Side-chain preferences of a minibinder against an actinomycete class V aminotransferase

The target is a class V aminotransferase from Actinomycetes, or possibly one domain of it: MEQNPVSWFSAAHERVGDAREEMARLLGVDSSHLAFVFNVSAGASVVYQRFMSRGPVHTLVTDHGYGAVSMGARRLSQRTGGTFNVVSVPLNATSAEVVDILTEKMQNTPRGLLVIDQITSATARRFPANEICKKARELGFATLVDGAHSLGVLENPISLDADYWVGNLHKFACAPRGAALLYSRDADQELFPLIDSWGAELEFPRRFDHTGTMDTTAWLTAPFAWSLIDKMVGWDNVREWSSHLADEGEKILDAPLRQWMDNPFPDVGQKVGPLRLVRLPLGLGQTREQSDALRIPLIEATGIALSFTSFHGQGFLRFSTHIYNSLSDFDYLASEGIPLLYQWASQNSTESNI

The starting design is an 87-residue minibinder: GLGLILQFIPLLKELIKKVQNQQIKDGLKDVLQIVKENARSEDVYIVLEVLKAVLIYYINKGVSPEDEKTLREIIAAIEKILKAENS

Structure prediction before any mutation:
């Protein structure tokens, strides 16, 4: 027997609003500045649409950026007649060097929108997002911080100095897929959902509480999942343990990796506790296409699912840990995965010398 | 399904009595109440997934052999429920 759909539907936005307020309370931010979105890409798109009607928009991203978010910034500039600008940041740049590099680039780039990662996807490192946003504001840039990997990983995951911040709840925060957050420092009333609904005339963030008939179960569940982890473990303990597991994982992988290469764990400037980067041998992942091609064959051969990335002509694998991982996962990777990857690298080197 | 969740409630109640670590025991009592309140809601599967992750965390940090046995029994029951739901 179906519930009365009118009654359910008319109450749905109030339940979303309550969940948003609870999520804001749990994260220690003002709920009037926070909205649910379906994922980080959708949240970034909301910000790009906000800028679309304002004449030419110049955008600046780093070469560490997440592809979909960077492609959105490029499209914003192209469609508005602005320039798309990329700053190259060395993998091992210190936090101070990152700030200096970005400051110099902004001084030599038309004012516009800076899009910066809080935790880089391709290279598993932290950027000093709040410091960068302060510099950006001094130089007349608006800022969007991509915090896709930040919730459940950083003690203070929302970059409060950013004009806009987006972050996933379904990754390290253990919410179901389809839950992410958009934070607006100034509660920007020019932000609108990508799909209008009954709440279109309400202010930000309440207009985002209305989604029509779209499924918001993940949004309603997210504060509950966050609270349960906090009560049973505590987020400080989650962060400490996941970082410990990543350290122990590196120790397990060290000997097998050093059989094949001298320097398997790169200096990333500023490490992220549960997210780590490992060099692939020459011949694997040197381009994005090569790295993207590794995931499915590895799963089919071993059952191991890892992210593979490419940066400045070097291939990497990226692993992450959470409280549900065990050291046996790393033992298996060491015995079954690493040797296979090296075998593939050797085959590729031989073929390219033909 | 609902039937497996309703069977899980008395099982969890009995297993909680066996847990020696007081922090774990108190957390499980709170989860038991939450499972009861959400047994007919899709939210219960998130509770079970989070609980499983938390129990793995405690096992991996180290608990008594007796508590480890009890926690693994809870995990096995959760896995049965989650597998049935994903079928």
């Amino acid at each position: 027997m179906e519930q009365n759909p009118v009654s359910w539907f008319s109450a749905a936005h109030e339940r979303v609003g309550d969940a948003r307020e609870e999520m804001a309370r749990l994260l220690g931010v003002d709920s009037s500045h926070l909205a649910f979105v379906f994922n980080v890409s959708a949240g970034a798109s909301v910000v790009y649409q906000r800028f679309m009607s304002r004449g030419p928009v110049h955008t600046l991203v780093t070469d560490h950026g997440y592809g979909a978010v960077s492609m959105g910034a490029r499209r914003l500039s192209q469609r508005t007649g602005g320039t798309f600008n990329v700053v190259s940041v060395p993998l091992n740049a210190t936090s101070a060097e990152v700030v200096d590099i970005l400051t110099e680039k902004m001084q030599n780039t038309p004012r516009g929108l800076l899009v910066i990662d809080q935790i880089t996807s391709a290279t598993a490192r932290r950027f000093p997002a709040n410091e960068i946003c302060k510099k950006a504001r001094e130089l007349g840039f608006a800022t969007l911080v991509d915090g896709a990997h930040s919730l459940g990983v950083l003690e203070n995951p929302i970059s409060l100095d950013a004009d806009y911040w987006v972050g996933n709840l379904h990754k390290f925060a253990c919410a179901p897929r389809g839950a992410a957050l958009l934070y607006s420092r100034d509660a920007d009333q020019e932000l609108f959902p990508l799909i209008d609904s009954w709440g279109a005339e309400l202010e930000f963030p309440r207009r985002f509480d209305h989604t029509g008939t779209m499924d918001t179960t993940a949004w309603l569940t997210a504060p509950f999942a966050w609270s349960l982890i906090d009560k049973m473990v505590g987020w400080d303990n989650v962060r400490e343990w996941s970082s410990h597991l990543a350290d122990e994982g590196e120790k397990i992988l060290d000997a097998p990796l050093r059989q094949w290469m001298d320097n398997p764990f790169p200096d990333v400037g500023q490490k992220v506790g549960p997210l780590r980067l490992v060099r692939l041998p020459l011949g694997l992942g040197q381009t994005r296409e090569q790295s993207d091609a590794l995931r499915i064959p590895l799963i089919e051969a071993t059952g191991i699912a890892l992210s593979f990335t490419s940066f400045h002509g070097q291939g990497f694998l990226r692993f992450s840990t959470h409280i549900y991982n065990s050291l046996s996962d790393f033992d298996y990777l060491a015995s079954e995965g690493i040797p296979l990857l090296y075998q593939w690298a050797s085959q590729n080197s031989t073929e390219s010398n033909i | 399904g609902l039937g497996l969740i309703l069977q899980f409630i008395p099982l969890l109640k009995e297993l909680i009595k066996k847990v020696q670590n007081q922090q774990i025991k108190d957390g499980l009592k709170d989860v038991l109440q939450i499972v009861k309140e959400n047994a007919r809601s899709e939210d219960v599967y998130i509770v079970l997934e989070v609980l499983k992750a938390v129990l793995i965390y405690y096992i991996n940090k180290g608990v008594s052999p007796e508590d480890e046995k009890t926690l693994r029994e809870i995990i096995a029951a959760i896995e049965k429920i989650l597998k049935a739901e994903n079928s």

The site is a largely helical, nonpolar surface running from target T221 and F224 through L228, I229, M232 and V233 to W241, bordered by a loop carrying I323 to S326. The binder lays helix 3 along it, with helix 2 alongside near target F224, K231 and M232. All structures and effects on binding are computed, and none has been tested experimentally. Each mutant is made from, and compared with, the best design so far, called the parent.

Binder V47 rests against target F224 and L228. The V47→E substitution is predicted to leave affinity about the same. Glutamate keeps the F224 contact, presumably through its methylene groups, while binder V31 takes up L228, which may compensate. The parent is kept.

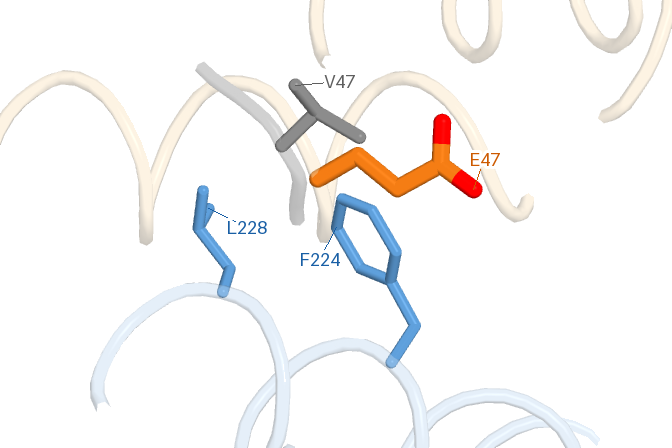
V47→E beside target F224 and L228, with the old side chain gray, the new one orange and target residues blue. The close-ups each come from a single predicted structure, whose polar contacts are dashed; the text goes by what most predictions agree on, which may be fewer bonds.

Further along helix 3, Y57 lies against target V233, W241 and I323, and K61 against W241. With Y57→L and K61→Y, the mutant is expected to bind more weakly than the parent. The binder shifts, and leucine only grazes target I229, V238 and W241, although Y61 contacts W241 and hydrogen-bonds to N237. Lost ring packing at 57 is a plausible cause, but the pair does not isolate it.

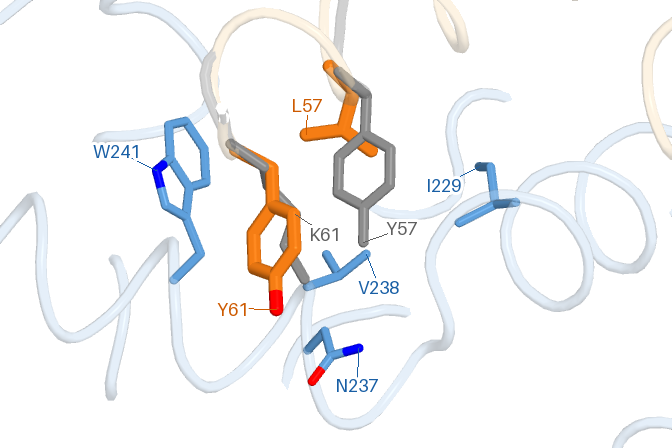
Y57→L and K61→Y near target I229, N237, V238 and W241, with the old binder laid onto the new pose.

Binder N60 touches target W241 and S326 and hydrogen-bonds to the N325 backbone. When N60→Y is combined with Y57→D, predicted affinity is greatly diminished versus the parent. No reliable bound arrangement emerges, so contacts cannot explain the loss, though a carboxylate seems ill suited to the nonpolar surroundings of position 57.

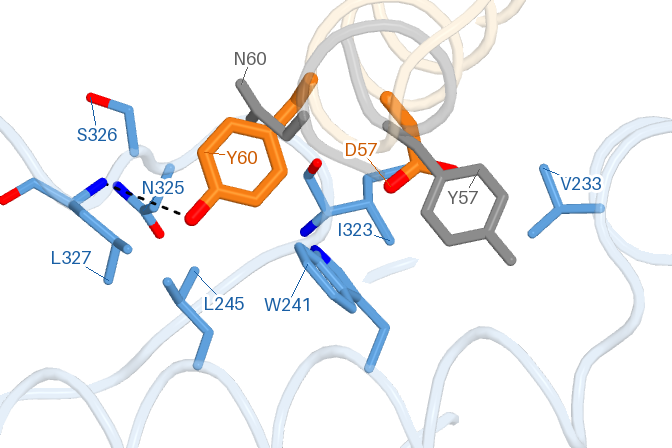
N60→Y and Y57→D with target residues including V233, W241, I323, N325 and S326.

If Y57→T alone replaces the ring that spans target V233, W241 and I323, binding is expected to go down. In a shifted pose, threonine touches I323 and hydrogen-bonds to its backbone but reaches neither V233 nor W241. The new bond apparently cannot replace a broad aromatic surface.

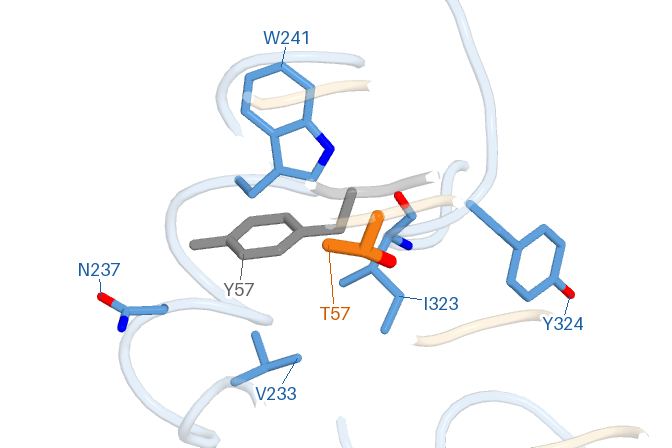
Y57→T among target V233, N237, W241, I323 and Y324.

N60→T removes the binder amide that meets target W241, S326 and the N325 backbone. This substitution largely spares predicted affinity. Threonine keeps only the W241 contact, suggesting that the hydrogen bond to the loop is dispensable. It is not carried forward.

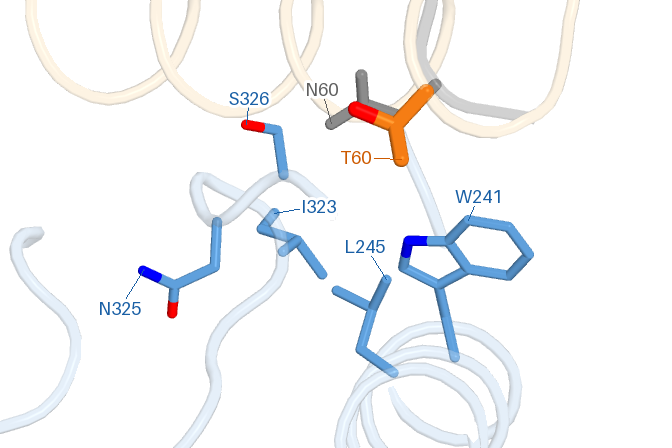
N60→T near target W241, I323, N325 and S326.

Binder D43, in helix 3, only brushes target T221 and F224. A mutant pairing D43→Y with Y57→D is predicted to bind far more weakly than the parent. Y43 settles against T221, while D57 retains I323 but loses V233 and W241. Since both mutants containing D57 fare very poorly, the aspartate is the likelier cause.

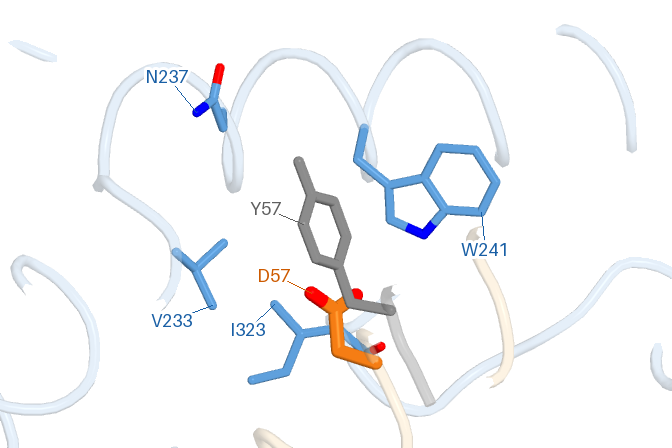
Y57→D beside target V233, N237, W241 and I323.

Binder L51 leans on target M232. With L51→M and Y57→Q together, modeled affinity is sharply diminished. The pose moves, yet M51 touches both L228 and M232, and glutamine still reaches the tyrosine's partners, V233, W241 and I323. The contacts alone do not explain the loss; perhaps a flexible, polar amide covers this patch less favorably than a ring.

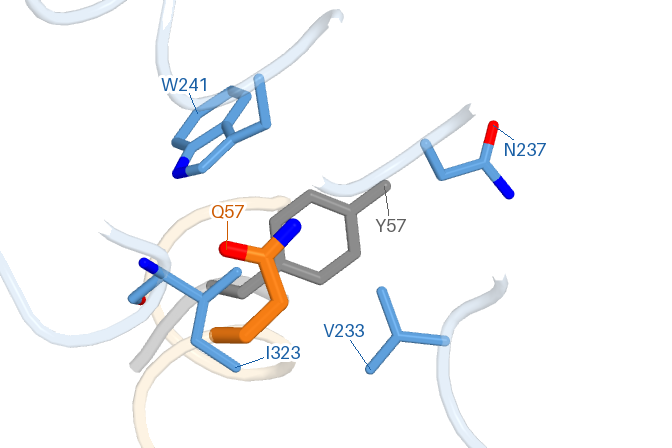
Y57→Q with target V233, N237, W241 and I323.

If L51→M is instead paired with K61→L, replacing the lysine that lies on target W241, predicted binding stays about flat. Leucine preserves that contact, so the charge seems unnecessary, while M51 has no persistent target partner. Tolerance of M51 here points to Q57 as the main liability in the preceding mutant. The starting design remains the parent.

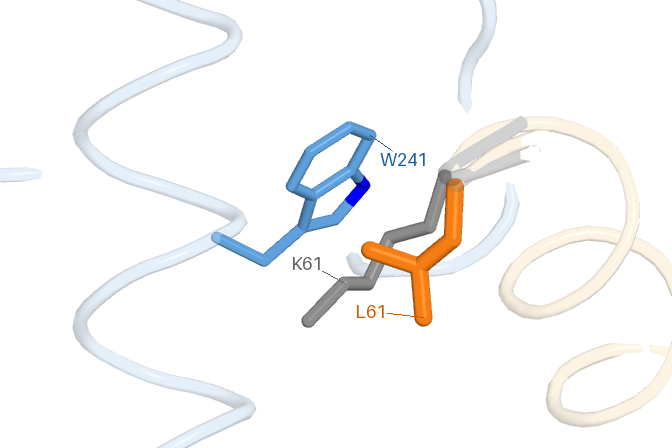
K61→L beside target W241.

Binder V54 sits against target M232 and V233, while D43 skims T221 and F224. Together, D43→R and V54→M boost predicted affinity. Arginine lies against F224, methionine keeps the valine's partners, and binder I34, I46 and V50 gain contacts with target L228, A225 and M232, respectively. Fuller packing is a likely reason, though neither substitution can be credited separately. This mutant becomes the parent.

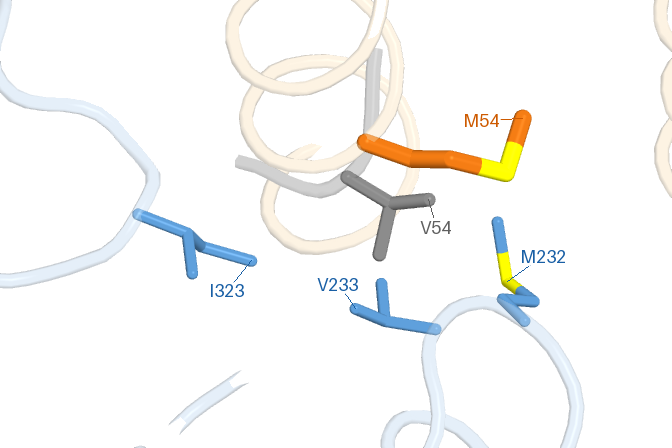
V54→M with target M232, V233 and I323.

In this parent, I46 contacts target P176, T221, F224 and A225, whereas L82, in helix 4, makes no lasting contact with the target. Carrying I46→E and L82→K, the mutant is expected to bind much more weakly. Glutamate retains only T221 and A225, and K82 stays off the interface. Partly burying a charge at 46 is probably costly, although K82 could also disturb the binder's fold.

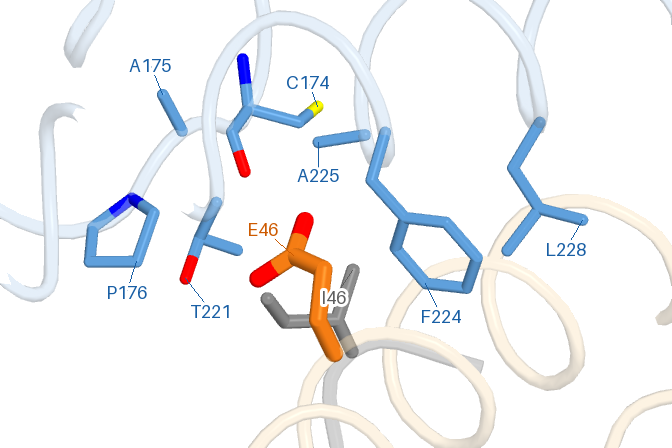
I46→E among target residues including P176, T221, F224 and A225.

Binder I34, in helix 2, now touches target L228, and K61 still meets W241. For I34→M with K61→Y, computed affinity falls far below the parent's. M34 contacts L228 and K231, Y61 stays on W241, and binder L51 loses target M232. These modest changes do not readily explain so large a drop. Y61 has appeared in another weakened mutant, but never alone.

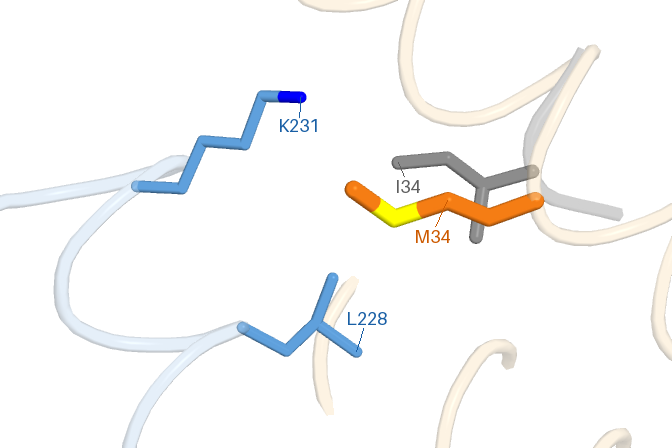
I34→M beside target L228 and K231.

Binder R43 rests on target F224, and I56 on Y324. If R43→M and I56→K are applied, binding is predicted to drop steeply. Both contacts persist, M43 adds T221, and binder D30 forms a salt bridge with target K231, but the contacts gained earlier by binder I34, I46 and V50 disappear. Looser packing, or a charge against Y324, may outweigh the salt bridge.

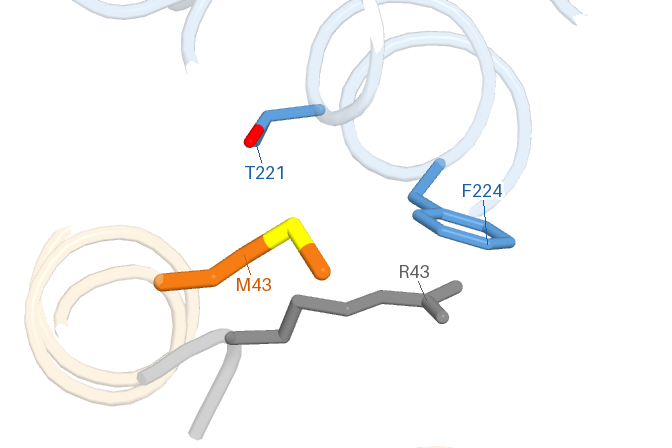
R43→M beside target T221 and F224.

Binder V50 nestles among target L228, I229 and M232, and Y57 still spans V233, W241 and I323. The V50→Y and Y57→T pair severely compromises predicted affinity. The complex cannot be modeled with confidence. T57 was already unfavorable in the starting design, and tyrosine may be too bulky for the valine's space. The parent is unchanged.

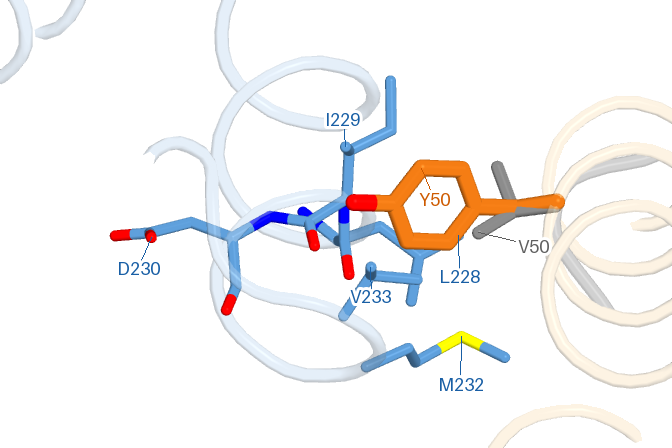
V50→Y near target L228, I229, M232 and V233, with the mutant laid onto the parent's pose.

Binder M54 contacts target M232 and V233. With M54→I alone, the mutant is predicted to bind more strongly than the parent. Isoleucine adds L228 and I229, and as the pose shifts, binder Q23 hydrogen-bonds to the backbone of target K231 and M232. Some contacts lapse, including that of binder R43 with F224. Similar Q23 bonds occur in weaker mutants, so the fit of the branched side chain is the likelier explanation. This mutant becomes the parent.

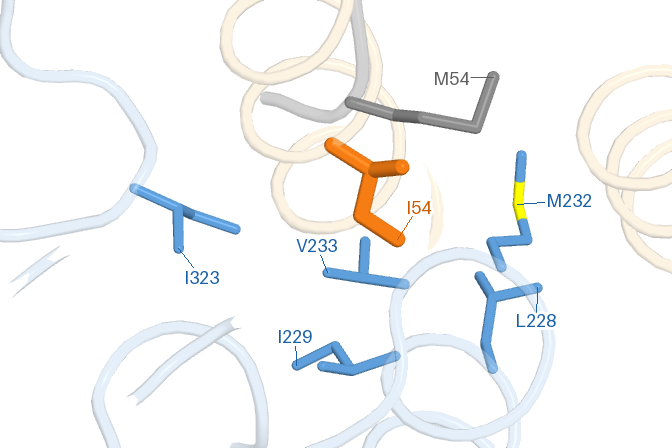
M54→I among target L228, I229, M232, V233 and I323.

Binder I34 now lies against target F224, while Y58 touches M232 and hydrogen-bonds to its backbone. With I34→F and Y58→H, predicted affinity improves over the parent. Phenylalanine stays on F224, and histidine keeps the hydrogen bond without the packing. Binder L28, D30 and R43 gain contacts with target M232, K231 and L220, respectively. Aromatic pairing at F224 may help, but the two effects are not separated. Both substitutions are kept.

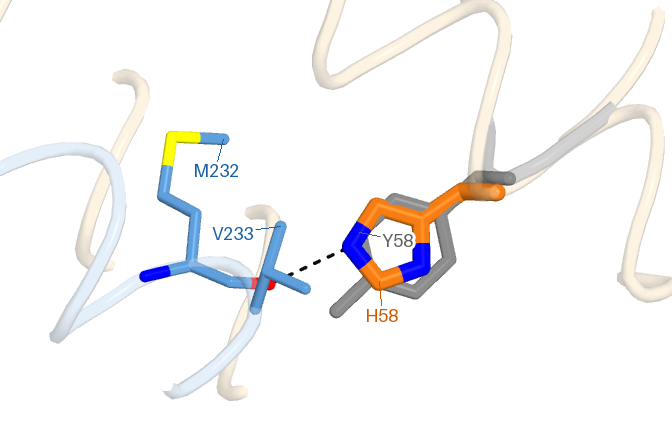
Y58→H beside target M232 and V233.

This mutant is the best overall. It differs from the start by I34→F, D43→R, V54→I and Y58→H, and is predicted to bind far better, with a confidently modeled interface.

Its sequence is: GLGLILQFIPLLKELIKKVQNQQIKDGLKDVLQFVKENARSERVYIVLEVLKAILIYHINKGVSPEDEKTLREIIAAIEKILKAENS

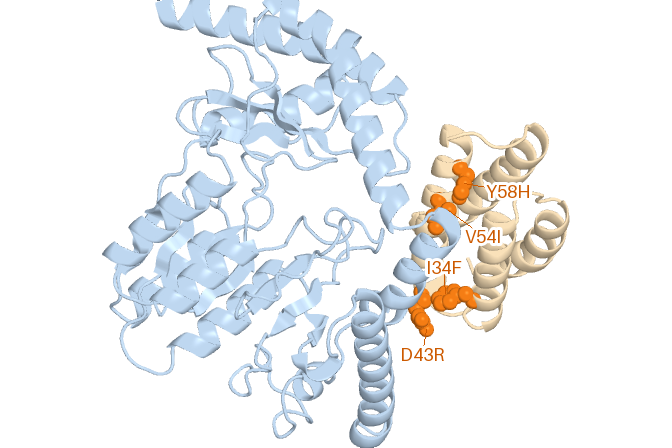
The final complex, with the target pale blue, the binder pale orange and side chains that differ from the start as orange spheres.

The predictions favor a binder whose helix 3 presents a continuous nonpolar face: I46 near target T221, a compact V50 against I229, isoleucine in preference to methionine at 54, and A53 and I56 against Y324. The clearest preference is for tyrosine at 57, spanning target V233, W241 and I323, since every mutant replacing it is predicted to bind more weakly. Around this core, paired substitutions support an aromatic residue at binder position 34, arginine at 43 and a hydrogen-bond donor at 58, while positions 47, 51, 60 and 61 tolerate some change. The predictions disfavor smaller or charged residues at 57 and, less certainly because they were tested only in pairs, charges at 46 or 56 and tyrosine at 50 or 61.